Scientist: How does an antibody grip a helical surface where exposed aromatic and aliphatic side chains lie among charged ones? That is the problem posed by this bacterial four helix bundle protein.

The target sequence is: MKEKLKKRTQTFAIDCGYLCSRFPATREYDAYCRQLIRCAASVGANYRAACRAKSDADFLNKLKIVEEEADESMYFLEILLIISQKEHQEIKRLLQEANELLSIIVASINTVRKRIKDKK

The starting Fv, numbered sequentially along each chain, is: VH: EVQLLESGGGLVQPGGSLRLSCAASGFTFDDKLMAWVRQAPGKGLEWVSLLTVKINISYYADSVKGRFTISRDNSKNTLFLQMNRLRVEDTAVYFCVRQRRPLLIKGALWGRGTLVTVSS VL: DIQMTQSPSTLSASVGDRVTMTCRASQTIDNYLAWYQQKPGKAPKLLIYQASSLESGIPSRFSGSGSGTEFTLTISSLQPDDVATYYCQQYSNLFTFGLGTKVEIK

Predicted starting complex, target first:
């Protein structure tokens, strides 16, 4: 479970990097692609940090960062979709993957919140 | 309550300038995508300008490109539209719109609008 | 430059009637289409997003259908409160609105 998601988030970041390499190096695309690459990589990095959490509270906080970075990755992918005339299939594929990752993280957050509440 | 409130509309002669404001209230300013949409009297809706707030990149409809400038002041939670070289066809109610992401139309927030009249 | 064509421009019907209006896109927009209701002096109100999803708080007599280039908004039983102008909007490539369908009671 955790090892599969570590690999899946890593692949997501790599694929976002490949997507960005296919756009021209204009001011506009450079700005959006730099942000996408940053937040896509941060999804996996923060997920790995969450897997090393020392408490449920720590785990919850790190998962919230993963959620934010996944949502931000979708933001920049959606911008690329609405401004570009190419790569639409790959952008849509990565949007779907980001949404699935986000859903998994939200489900994990809800589980951890219930666990923390039940311990009181 | 979360609200957007436009101001700065009025009567102006062709060739004149006007600056519209959109004040955000009832929340911490965290918008990802801001827009201006206009509606001529008795006519349909037309998007005018778009701002990606975080990285401050702007887009314009062809009809206003080179004449209008979208901007923001985060310290005041305010979006602006500077309108130069105004034409009679720019006469409209101007709405400020907030979205969290480009493809997330659900929950988009609209202001009440401000009227701009361009007439001799 | 995706153009949105709405029809009819004006629609007159009786209370209780089933009414339909259409929106055509000049190229595929998949399901990235929204429907808005606007009453005079008010900002547009979102009814439908993603072609067929009903916004929170909107009566179930409103429904949307279609994908690609052809879209329909349906009011299953017209009410007096539904007198308004209805706009479609694509958000697949930047944003474009249709010119609207004005709905009136006979």
């Amino acid at each position: 479970m955790k090892e599969k998601l570590k690999k899946r988030t890593q692949t997501f970041a790599i694929d976002c990097g490949y997507l960005c390499s296919r756009f021209p190096a204009t001011r506009e695309y450079d700005a959006y692609c730099r942000q996408l690459i940053r937040c896509a990589a941060s999804v996996g990095a923060n997920y790995r940090a969450a897997c090393r959490a020392k408490s449920d509270a720590d785990f919850l906080n790190k998962l919230k960062i993963v959620e934010e970075e996944a949502d931000e990755s979708m933001y920049f992918l959606e911008i690329l979709l609405i401004i570009s005339q190419k790569e639409h299939q790959e952008i849509k594929r990565l949007l779907q993957e980001a949404n699935e990752l986000l859903s998994i993280i939200v489900a994990s957050i809800n589980t951890v919140r219930k666990r923390i509440k039940d311990k009181k | 309550e979360v609200q957007l409130l436009e101001s700065g509309g009025g009567l102006v002669q062709p060739g004149g300038s006007l600056r519209l404001s959109c004040a955000a209230s009832g929340f911490t300013f965290d918008d990802k995508l801001m827009a201006w949409v206009r509606q001529a009297p008795g006519k349909g809706l037309e998007w005018v300008s778009l701002l990606t707030v975080k990285i401050n990149i702007s887009y314009y409809a062809d009809s206003v490109k080179g004449r209008f400038t979208i901007s923001r002041d985060n310290s005041k939670n305010t979006l602006f539209l500077q309108m130069n070289r105004l034409r009679v066809e720019d006469t409209a109610v101007y709405f400020c719109v907030r979205q969290r992401r480009p493809l997330l139309i659900k929950g988009a927030l609209w202001g009440r609008g401000t009227l701009v009249t361009v007439s001799s | 430059d995706i153009q949105m064509t709405q029809s009819p421009s004006t629609l007159s019907a009786s209370v209780g009637d089933r009414v339909t209006m259409t929106c055509r896109a000049s190229q595929t927009i998949d399901n990235y289409l929204a429907w808005y209701q606007q009453k005079p002096g008010k900002a547009p109100k979102l009814l439908i997003y993603q072609a067929s999803s009903l916004e929170s708080g909107i009566p179930s007599r409103f429904s949307g259908s279609g994908s690609g280039t052809e879209f329909t908004l349906t009011i299953s039983s017209l009410q007096p409160d539904d007198v308004a102008t209805y706009y479609c909007q694509q958000y697949s490539n930047l944003f474009t609105f249709g010119l609207g369908t004005k709905v009136e009671i006979k």

Colleague: It has to cover nonpolar surface without stranding charges. Every structure and binding effect we discuss is a computational prediction, not a measurement.

Scientist: What does VL S92D do? That CDR-L3 serine only grazes target I82.

Colleague: Predicted binding is reduced. The aspartate forms a salt bridge with target K92, but VH T52, I55 and Y59 each lose an interaction, which may outweigh it. Serine stays.

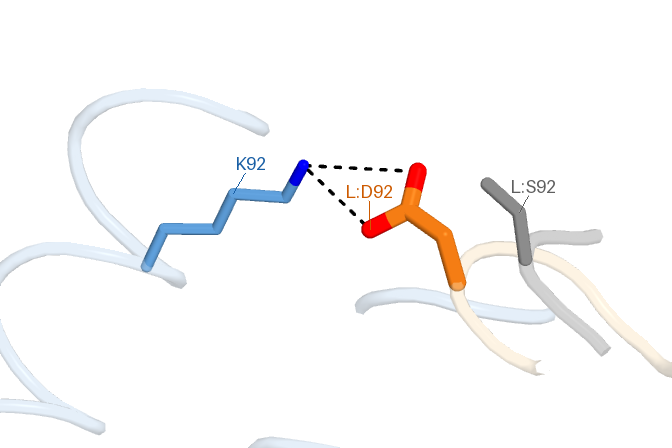
VL S92D beside target K92, with the old side chain gray, the new one orange and target residues blue. Only one of the repeated predictions is pictured each time, with dashes for its possible hydrogen bonds; the discussion ignores those that don't recur across predictions.

Scientist: And VH K32R, in CDR-H1? The lysine's backbone hydrogen-bonds to target Y75.

Colleague: That replacement is predicted to be helpful and is carried forward. Arginine keeps the bond, lies against target E72 and Y75, and pairs with target D71. Its broad, flat charged group probably suits acids bordering a ring.

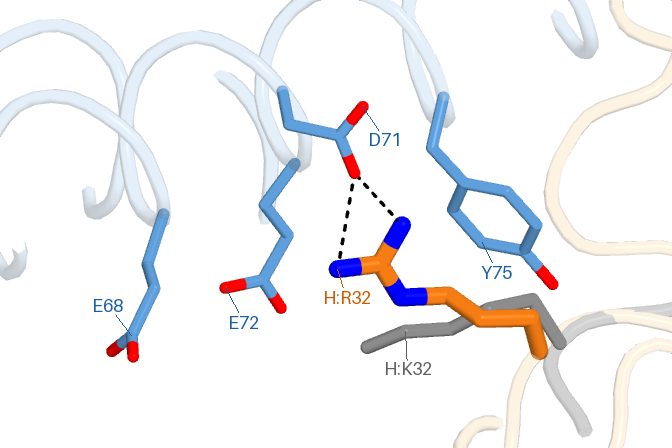
VH K32R with target E68, D71, E72 and Y75.

Scientist: In CDR-H3, VH L103 rests against target E78 and bonds to it through the backbone. What about L103S?

Colleague: Predicted affinity is much lower, so leucine remains. Serine keeps those contacts and adds a hydrogen bond to E78, so contacts alone don't explain the drop. Lost nonpolar bulk may matter.

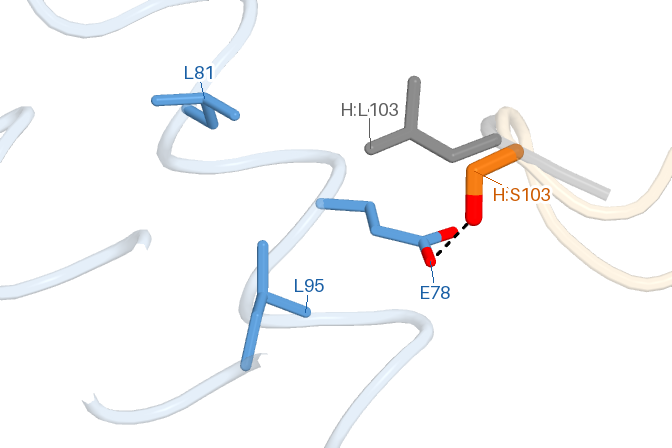
VH L103S with target E78, L81 and L95.

Scientist: Suppose VL S92D is made with VH R32 present, where the serine has no stable target contact?

Colleague: Predicted binding is sharply reduced, and the variant is dropped. The aspartate finds no steady partner, and VH Y59 again loses its hydrogen bond to target E28, possibly part of the cost.

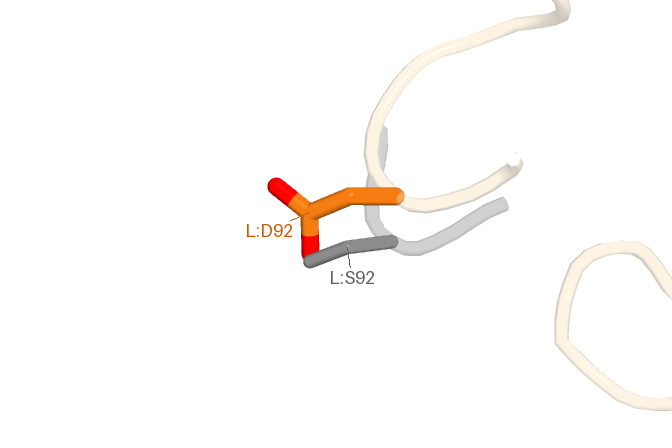
VL S92D, with no target residue near enough to draw.

Scientist: What about VH I55V+L103T with VL S92D+L94W? Beforehand, VH I55 in CDR-H2 touches target Y32, Q35 and F76, VH L103 meets target E78, VL S92 has no partner, and VL L94 touches target I82.

Colleague: Predicted binding is improved, making this the best design so far. On the target, valine retains Y32 and F76, threonine adds a hydrogen bond to E78, and aspartate pairs with K92. Tryptophan covers target I82 and I83 and hydrogen-bonds to the I82 backbone through both its backbone and side chain. VH R32 loses its salt bridge. A more engaged CDR-L3 may compensate, but no single replacement can take the credit.

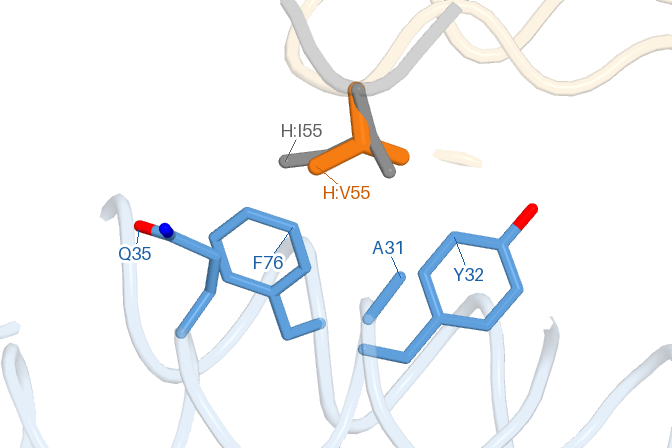
VH I55V with target A31, Y32, Q35 and F76.

Scientist: With that tryptophan on target I82 and I83, how does VL W94Y fare?

Colleague: It is predicted to be harmful, so tryptophan stays. Tyrosine keeps the backbone bond and touches target I83, but loses the side-chain bond and packing with I82. The larger indole, with its NH donor, seems the closer fit.

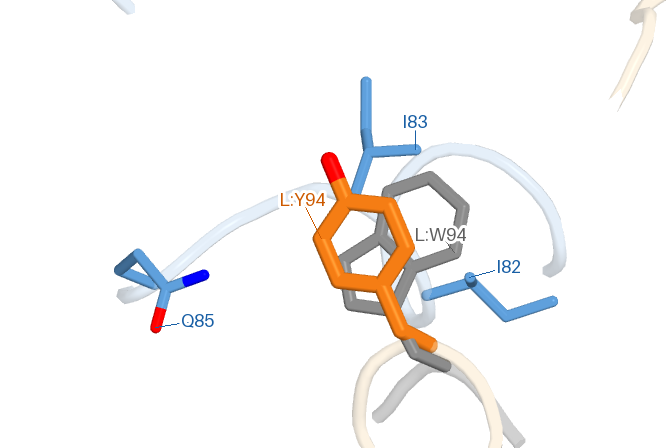
VL W94Y with target I82, I83 and Q85.

Scientist: VH I105, in CDR-H3, makes no lasting target contact. What happens with I105L?

Colleague: Predicted affinity is lower, and isoleucine is retained. Leucine has no steady contact either, but VH R100 loses its bridge to target D71, and VH V55 and R101 lose some packing. The different branching may shift the loop.

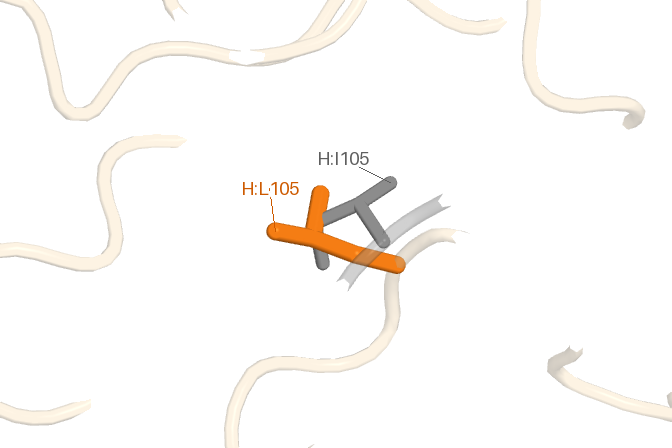
VH I105L, with no target residue within drawing range.

Scientist: And VH I57D, where the CDR-H2 isoleucine leans on target Y32?

Colleague: Predicted binding is greatly reduced, so isoleucine stays. Aspartate still touches Y32, hydrogen-bonds to it and pairs with target R27. Those gains don't explain the result; stripping water from a carboxylate may cost more than they return.

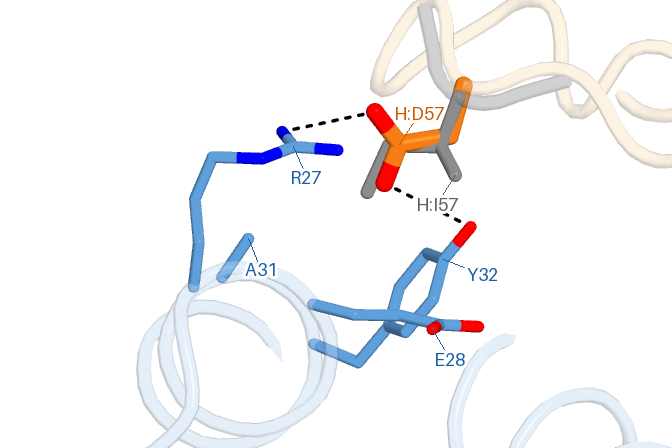
VH I57D with target R27, E28, A31 and Y32.

Scientist: Consider VH R32K+V55A+T103W with VL N93I. On the target, the arginine now skims Y75, valine touches Y32 and F76, and threonine bonds to E78. The CDR-L3 asparagine hydrogen-bonds to target Q85 and the backbones of I82 and S84.

Colleague: Together they are predicted to be very harmful, and none is kept. The variant cannot be placed reliably, so its contacts are unknown. Crowding by tryptophan or loss of asparagine's bonds could contribute, but neither is isolated here.

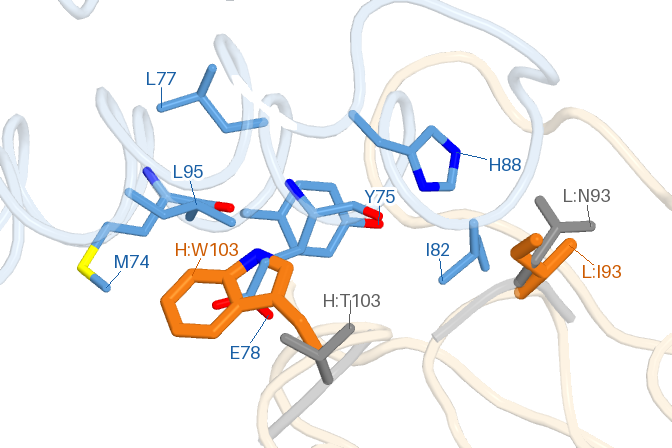
VH T103W and VL N93I, laid onto the earlier design's pose, with target M74, Y75, L77, E78, I82, H88 and L95.

Scientist: What about VL N93S alone, at the asparagine that meets target I82, S84 and Q85?

Colleague: Predicted affinity is lower, so asparagine remains. Serine merely brushes target I82 and is probably too short to make those hydrogen bonds.

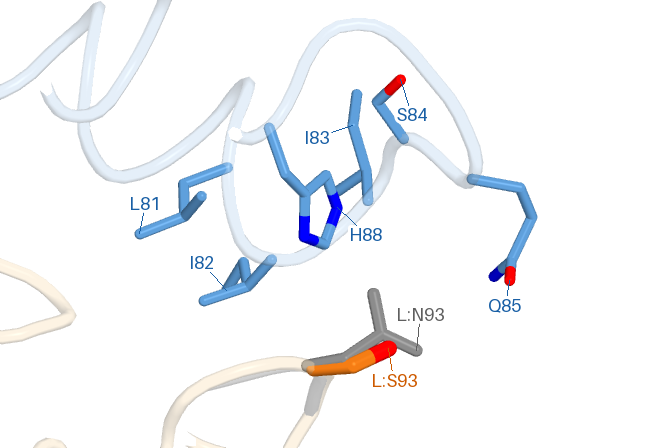
VL N93S with target L81, I82, I83, S84, Q85 and H88.

Scientist: VH T103 bonds to target E78 through both backbone and side chain. How does T103N compare?

Colleague: Predicted binding is reduced, and threonine stays. Asparagine still touches E78 but keeps only the backbone bond, while VL N93 loses its bonds to target S84 and Q85. Given serine's earlier result, threonine's hydroxyl and methyl together may be what suits this spot.

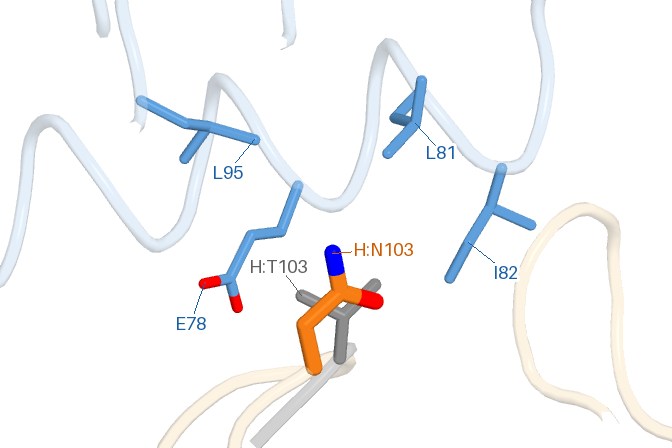
VH T103N with target E78, L81, I82 and L95.

Scientist: VH R101, in CDR-H3, forms salt bridges with target D71 and E78 and lies along M74 and Y75. What does R101F do?

Colleague: Predicted affinity is far lower, and the variant is discarded. No dependable binding arrangement emerges. Phenylalanine cannot pair with the acids, and its rigid ring may fit poorly between them.

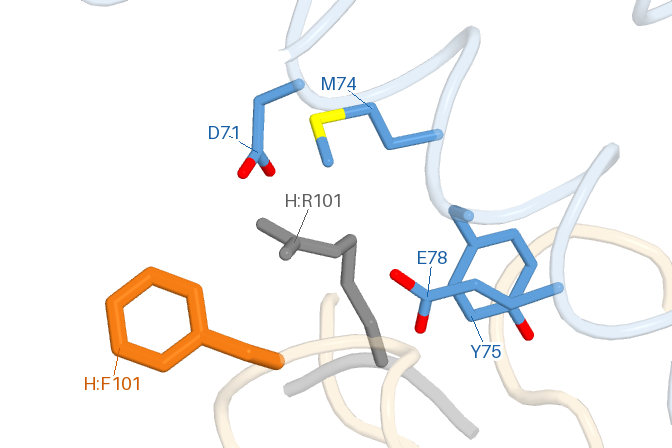
VH R101F, laid onto the earlier design's pose, with target D71, M74, Y75 and E78.

Scientist: And VH R101M, at the same arginine between those acids?

Colleague: It is predicted to be harmful, though less severely, so arginine stays. Methionine makes no steady target contact, and VH R100 also loses its bridge to target D71. A long, flexible chain apparently isn't enough without the charge.

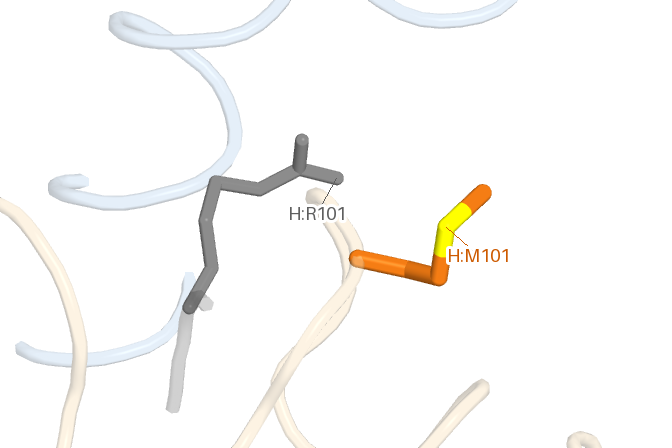
VH R101M, with the old binder laid onto the new pose and no target residue near enough to draw.

Scientist: VH F29, in CDR-H1, has no stable contact with the target. What about F29S?

Colleague: Predicted binding is improved, and serine is kept. It has no steady contact itself, but VH R32 regains its bridge to target D71 and its packing against Y75, and the VH V53 backbone bonds to that same tyrosine. Removing the ring may let neighbouring loops settle differently.

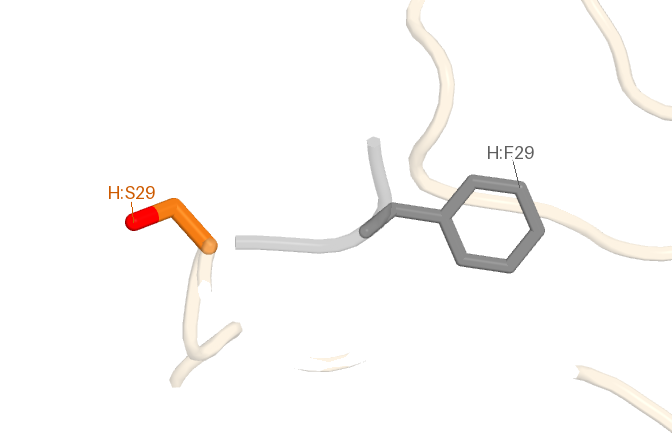
VH F29S, with the old binder laid onto the new pose and no target residue within drawing range.

Scientist: Which design is best overall?

Colleague: The one carrying VH F29S+K32R+I55V+L103T and VL S92D+L94W. Its predicted affinity is much higher than the starting design's, and its interface is modelled with confidence.

Its sequence is: VH: EVQLLESGGGLVQPGGSLRLSCAASGFTSDDRLMAWVRQAPGKGLEWVSLLTVKVNISYYADSVKGRFTISRDNSKNTLFLQMNRLRVEDTAVYFCVRQRRPTLIKGALWGRGTLVTVSS VL: DIQMTQSPSTLSASVGDRVTMTCRASQTIDNYLAWYQQKPGKAPKLLIYQASSLESGIPSRFSGSGSGTEFTLTISSLQPDDVATYYCQQYDNWFTFGLGTKVEIK

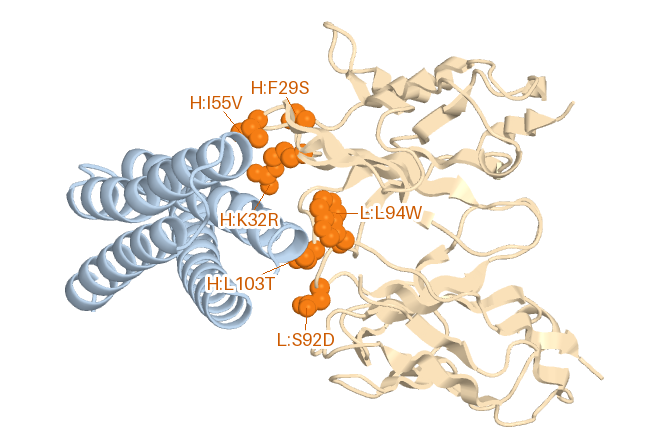
The whole final complex, target pale blue and binder pale orange, with side chains that differ from the start as orange spheres.

Scientist: So what does this target want from a binder?

Colleague: The predictions favor arginines at VH 32 and 101, lying against target Y75 and pairing with nearby acids, and threonine at VH 103 beside target E78. They favor nonpolar side chains at VH 55 and 57 against target Y32. Asparagine at VL 93 and tryptophan at VL 94 suit the target backbone around I82. Away from direct contact, serine is preferred at VH 29 and isoleucine at VH 105.

Aspartate at VL 92 can pair with target K92, but is predicted to be harmful alone and is retained only as part of a combination. The predictions argue against removing the charge at VH 101, placing aspartate at VH 57, or shrinking VH 103 or VL 93 to serine. An added salt bridge or hydrogen bond does not by itself mean higher predicted affinity.